MraZ from Shewanella amazonensis is a bacterial transcriptional regulator, and serves here as the target of a nanobody (VHH).

Target sequence: MFKGASAINLDAKGRIAIPTRYREPLLSAHEGKLVITVDIQANCLLIYPADEWSLIEAKLLKLSDTQPTERALKRMLLGYAHEIEMDSNGRLLLPPPLRQYAQLDKKAMLVGQLNKFELWDEAQWQAQIQSAQDVIRSEDLAANERLADFSL

Starting nanobody sequence: EVQLVESGGGVVQPGGSLRLSCAASGFTLSNYIMYWYRQAAGIERELIATIFGPGITAYVDSVKGRFTISRDNSENTMYLQMNSLRAEDTGLYYCARARGLSLEPEYWGQGTLVTVSS

The site considered combines loops and helices of MraZ. It includes the loop from Asp39 to Asn43, a helical surface bearing Pro68, Thr69, Leu73 and Met76, and a largely polar stretch between Asp134 and Arg146. Residues are numbered sequentially along each chain, without an antibody numbering scheme. All structures and binding effects described are computed estimates that still await experimental confirmation. Each step modifies the running best, which is initially the starting nanobody, a design that cannot be placed on the target with confidence.

The first step introduces p.Asn31Leu in CDR1, and its predicted effect on affinity is detrimental. A small polar amide gives way to a hydrophobic side chain, but neither version of the nanobody has a reliable modelled orientation on MraZ. No particular contact can therefore account for the loss, and the substitution is discarded.

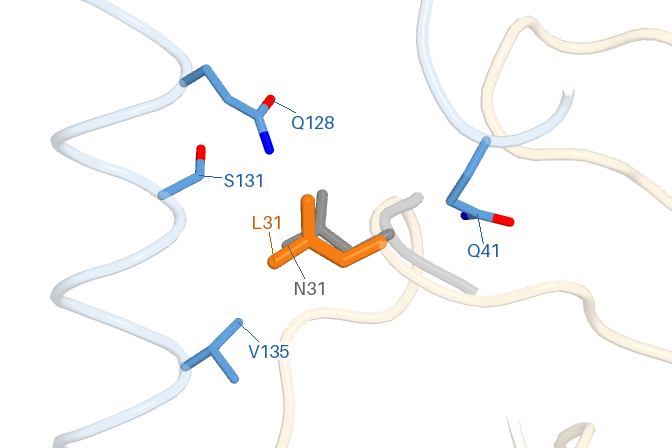
The p.Asn31Leu substitution, with the old side chain in gray, the new one in orange, and target residues Gln41, Gln128, Ser131 and Val135 in blue. The close-ups each come from a single predicted structure, whose polar contacts are dashed; the description keeps to bonds found in a majority of the models.

The combination p.Phe27Gln/p.Ser30Asn/p.Asn31Lys appears to have essentially no effect on predicted binding. It removes an aromatic ring from CDR1 and adds a positive charge, yet the placement of the nanobody remains uncertain. The three substitutions may be individually neutral or may offset one another, and the starting design remains the running best.

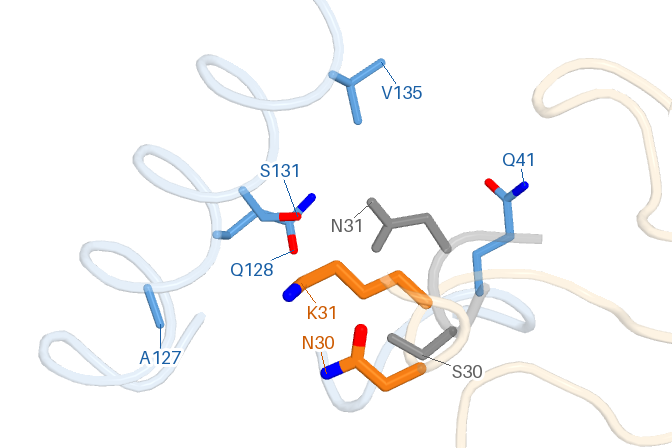
The p.Ser30Asn and p.Asn31Lys substitutions, with target residues Gln41, Ala127, Gln128, Ser131 and Val135.

The p.Tyr32His variant is predicted to bind the target less avidly than the running best. Histidine offers CDR1 a smaller, more polar ring than tyrosine, but without a well-defined complex for either design the structural cause is unresolved. The nanobody keeps Tyr32.

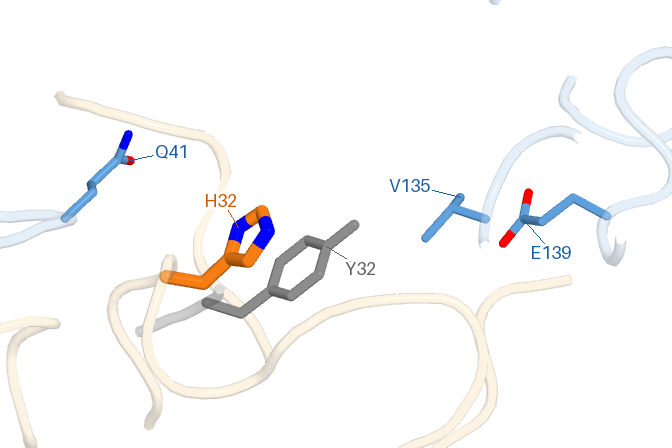
The p.Tyr32His substitution, with target residues Gln41, Val135 and Glu139.

After p.Pro54Ala/p.Arg99Tyr/p.Glu106Asp, computed binding to the target is greatly improved. The nanobody now adopts a defined position, in which Ala54 of CDR2 forms backbone-to-backbone hydrogen bonds with target Ile40 and Gln41 and rests against target Ile40 and Ala42. Proline lacks an amide hydrogen and restricts the main chain, so its removal plausibly allows CDR2 to pair with this target loop. In CDR3, neither Tyr99 nor Asp106 makes a persistent contact with MraZ. Either could still act indirectly, so the gain cannot be assigned to Ala54 alone. All three substitutions are carried forward.

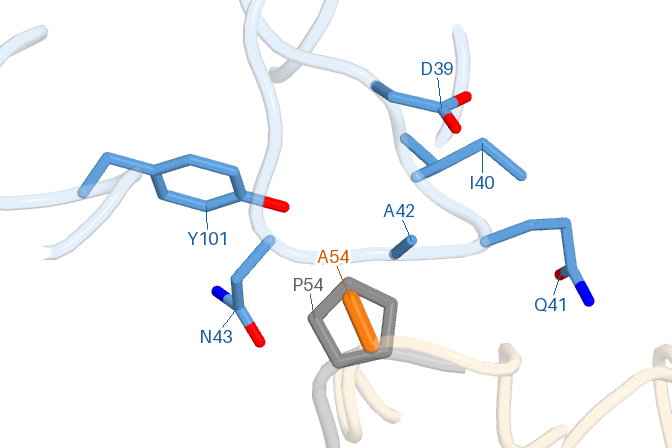
The p.Pro54Ala substitution, with target residues Asp39 to Asn43 and Tyr101.

The expected effect of p.Tyr32Lys on affinity is detrimental. In the running best, nanobody Tyr32 hydrogen-bonds to target Glu139, and lysine replaces this bond with a salt bridge. Elsewhere, nanobody Ile33 and Tyr99 gain contacts with target Gln41 and Arg146, respectively, but CDR3 residues Leu101 and Leu103 both leave target Leu73, and nanobody Lys64 approaches the like-charged target Arg71. The new charge pair apparently fails to compensate for this rearrangement. Since histidine also fares worse, the size and shape of tyrosine may matter here, and Tyr32 is retained.

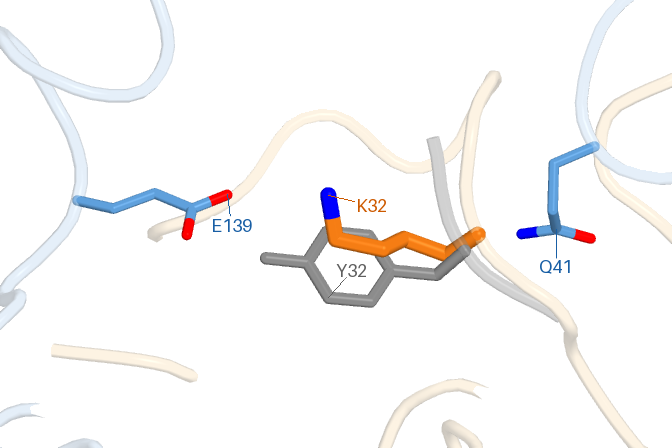
The p.Tyr32Lys substitution, with target residues Gln41 and Glu139.

In CDR3, p.Gly100Leu appears to improve predicted binding slightly. Glycine has no lasting contact with MraZ, whereas leucine lies against target Ile40, Gln41 and Leu73, spanning the loop and the helical surface. Its aliphatic side chain suits this partly hydrophobic patch. The neighbouring nanobody Leu101 loses its own contact with target Leu73, however, which may limit the net benefit. Leu100 enters the running best.

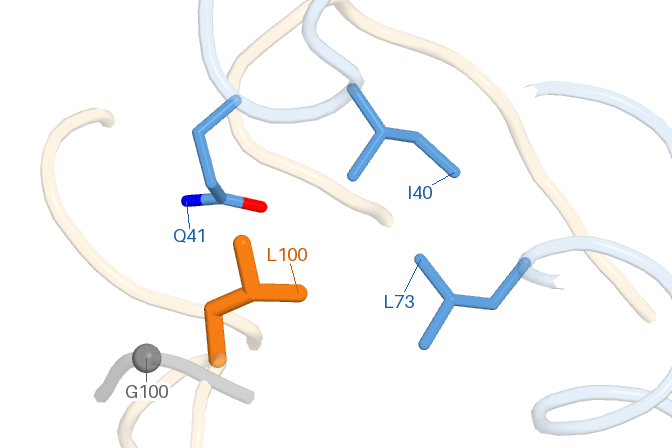
The p.Gly100Leu substitution, with target residues Ile40, Gln41 and Leu73.

The p.Leu100Thr variant is expected to bind about as well as the running best. The shorter threonine gives up the leucine's packing and only grazes target Gln41, while nanobody Leu103 separates from target Leu73 and nanobody Lys64 nears target Arg71. These contacts do not explain the neutral outcome, which suggests that extensive packing at position 100 is dispensable. With no gain on offer, Leu100 stays.

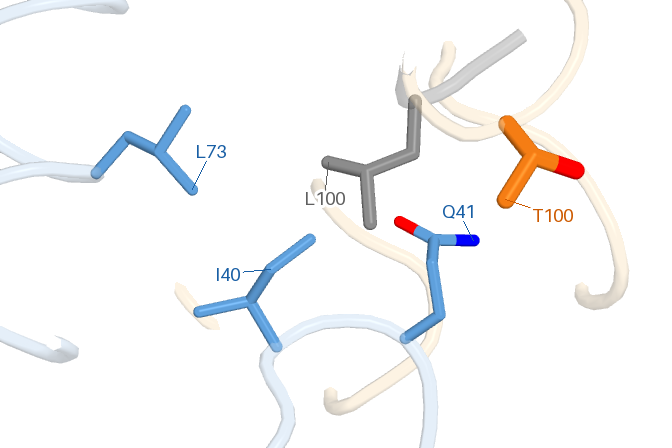
The p.Leu100Thr substitution, with target residues Ile40, Gln41 and Leu73.

After p.Tyr99Gly, modelled binding to the target is sharply reduced. In the current running best, nanobody Tyr99 hydrogen-bonds to target Asn144, whereas with glycine the complex as a whole can no longer be placed reliably. This seems a large penalty for one hydrogen bond. Glycine also increases backbone freedom, so a loss of CDR3 organisation is a plausible cause. The substitution is rejected.

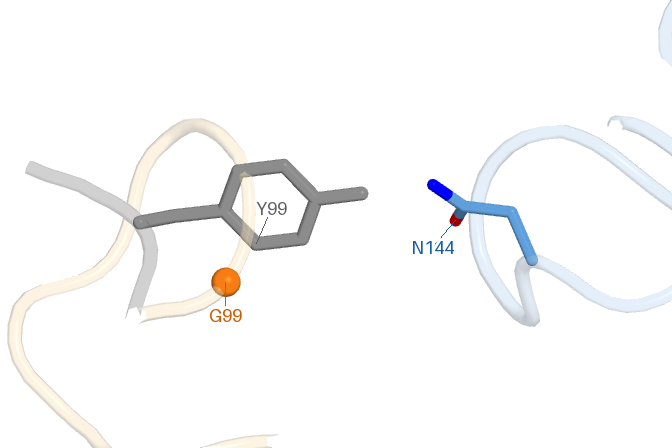
The p.Tyr99Gly substitution, with target residue Asn144.

The predicted effect of p.Arg97Lys on affinity is strongly detrimental. Neither side chain, at the base of CDR3, engages the target consistently, and the positive charge is conserved. The differences lie elsewhere: nanobody Thr50 loses its packing against target Thr69, nanobody Phe52 replaces Leu100 against target Leu73, and nanobody Lys64 moves close to target Arg71. Direct contacts leave the size of the penalty unexplained, although the guanidinium group may support the loop in a way that lysine cannot. Arg97 is kept.

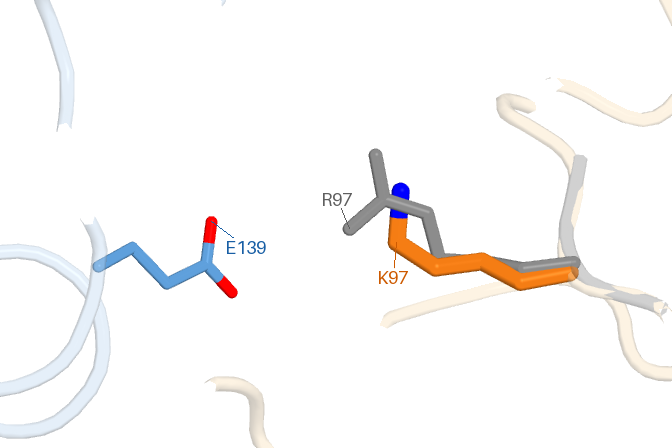
The p.Arg97Lys substitution, with target residue Glu139.

Back in CDR1, p.Asn31Thr appears to leave predicted binding essentially unchanged. Asparagine only brushes target Gln41, Gln128 and Val135, while threonine makes a backbone hydrogen bond to target Gln41. Nanobody Arg97 also gains a salt bridge with target Glu139, and nanobody Phe52 and Tyr99 settle against target Leu73 and Asn144, respectively. Against this, nanobody Leu100 loses its packing with target Ile40, Gln41 and Leu73. The gains and losses may roughly cancel, and Asn31 remains.

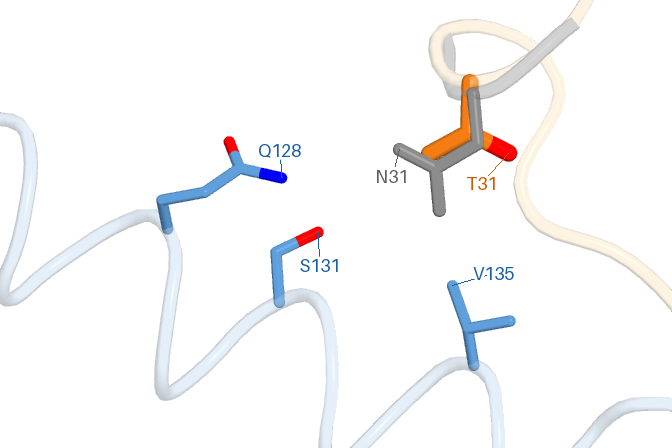
The p.Asn31Thr substitution, with target residues Gln128, Ser131 and Val135.

The p.Thr28Tyr variant is predicted to bind the target more avidly than the running best. Threonine at this CDR1 position makes only marginal contact with target Val135 and Glu139, whereas tyrosine lies against the helical target residues Asp134 and Val135. The larger ring probably covers surface that threonine cannot reach, and its hydroxyl group is compatible with polar surroundings. Tyr28 is carried forward.

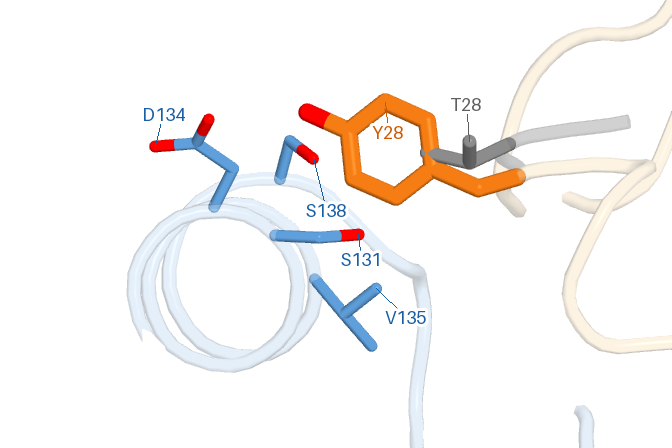
The p.Thr28Tyr substitution, with target residues Ser131, Asp134, Val135 and Ser138.

After p.Leu101Asp, computed binding to the target is improved. Nanobody Leu101 has no stable partner on MraZ in the running best, whereas aspartate forms a salt bridge with target Arg146. The benefit may come from this complementary charge, from the removal of an unused hydrophobic side chain from CDR3, or from both. Asp101 joins the running best.

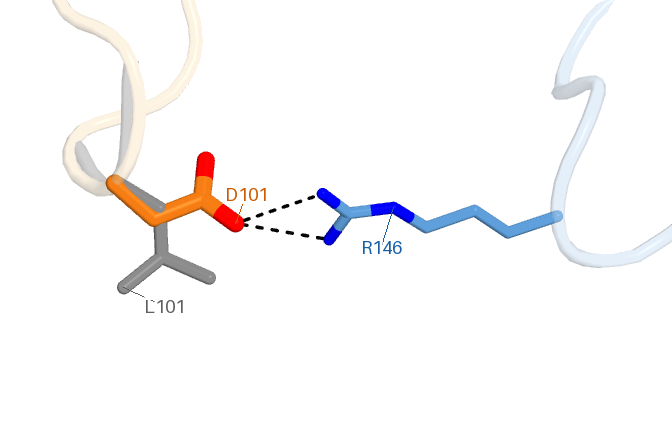
The p.Leu101Asp substitution, with target residue Arg146.

The expected effect of p.Asp101Trp on affinity is slightly detrimental. Tryptophan forfeits the salt bridge to target Arg146 and, despite its bulk, only skims target Ile56 and Lys59. Other contacts may soften the loss, as nanobody Tyr99 now leans against target Asn144 and Arg146, and nanobody Tyr107 hydrogen-bonds to the backbone of target Ala143. Aspartate thus outperforms both hydrophobic residues examined at this position and is retained.

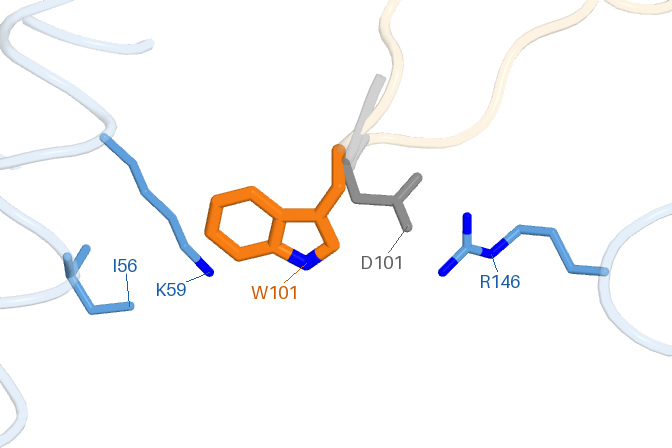
The p.Asp101Trp substitution, with target residues Ile56, Lys59 and Arg146.

In the next step, p.Tyr99Gln appears to have no appreciable effect on predicted binding. Glutamine holds no regular contact with MraZ, so the hydrogen bond to target Asn144 disappears, as does the salt bridge between nanobody Asp101 and target Arg146. This tolerance supports the inference that glycine at position 99 harms the loop's conformation, since losing the hydrogen bond costs little here. It also cautions against crediting the advantage of Asp101 entirely to its salt bridge. The running best keeps Tyr99.

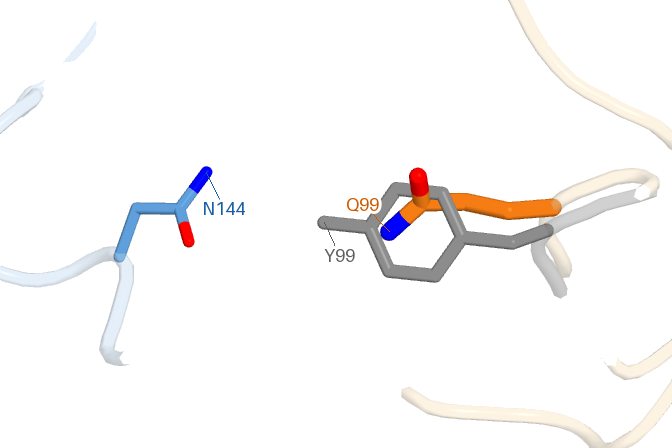
The p.Tyr99Gln substitution, with target residue Asn144.

The p.Gly53Tyr variant is expected to bind the target far less avidly than the running best. Gly53 of CDR2 makes a backbone hydrogen bond to target Gln41, immediately beside the main-chain pairing of nanobody Ala54, and with tyrosine there the model no longer yields a dependable complex. A bulky ring probably obstructs the close approach of the two loops, or the turn may require a conformation accessible mainly to glycine. Gly53 is preserved.

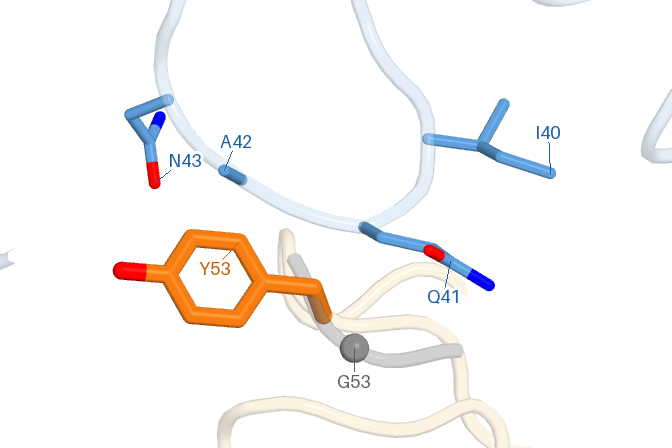
The p.Gly53Tyr substitution, with target residues Ile40, Gln41, Ala42 and Asn43.

The best design overall therefore carries p.Thr28Tyr/p.Pro54Ala/p.Arg99Tyr/p.Gly100Leu/p.Leu101Asp/p.Glu106Asp. It is predicted to bind far better than the starting nanobody, and its interface is modelled with confidence.

Final nanobody sequence: EVQLVESGGGVVQPGGSLRLSCAASGFYLSNYIMYWYRQAAGIERELIATIFGAGITAYVDSVKGRFTISRDNSENTMYLQMNSLRAEDTGLYYCARAYLDSLEPDYWGQGTLVTVSS

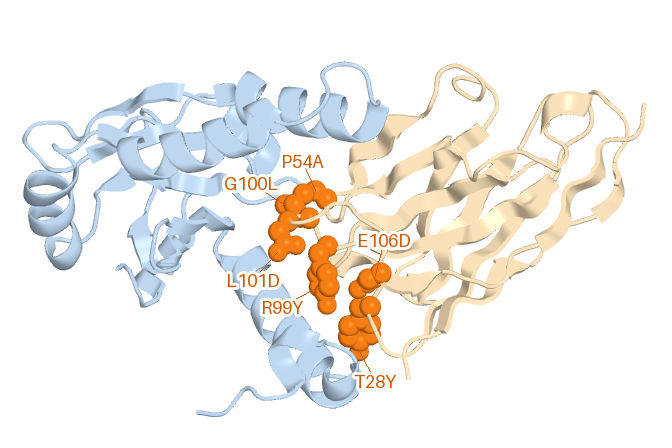
The whole final complex, with MraZ in pale blue, the nanobody in pale orange, and the side chains that differ from the start as orange spheres.

Taken together, the predictions favor a binder that pairs its backbone with the MraZ loop at Ile40 and Gln41. In this nanobody the small CDR2 residues Gly53 and Ala54 fill that role, assisted by a backbone hydrogen bond from Tyr32 to target Gln41. Mostly nonpolar packing surrounds this centre: nanobody Phe52 meets target Ile40 and Thr69, nanobody Ile56 meets target Ile40 and Met76, and nanobody Ala58 and framework Val60 cover target Pro68. Nanobody Thr50 adds a hydrogen bond to target Thr69, and nanobody Leu100 and Leu103 reach target Leu73. Of these surrounding positions only 100 is varied, and there threonine serves about as well as leucine.

On the more polar side of the site, the predictions favor tyrosine at nanobody position 28, against target Asp134 and Val135, and at position 32, which joins nanobody Phe27 in engaging target Glu139. They also prefer aspartate to a large hydrophobic residue at nanobody position 101, opposite target Arg146. Position 99 of the binder accepts tyrosine or glutamine, while position 97 is best left as arginine despite its lack of a steady target contact. The binder changes most disfavored are a bulky residue at position 53, glycine at 99 and lysine at 97, followed by histidine or lysine at 32 and, in the starting background, leucine at 31. Proline at 54 is probably also best avoided, although that inference rests on a combined substitution.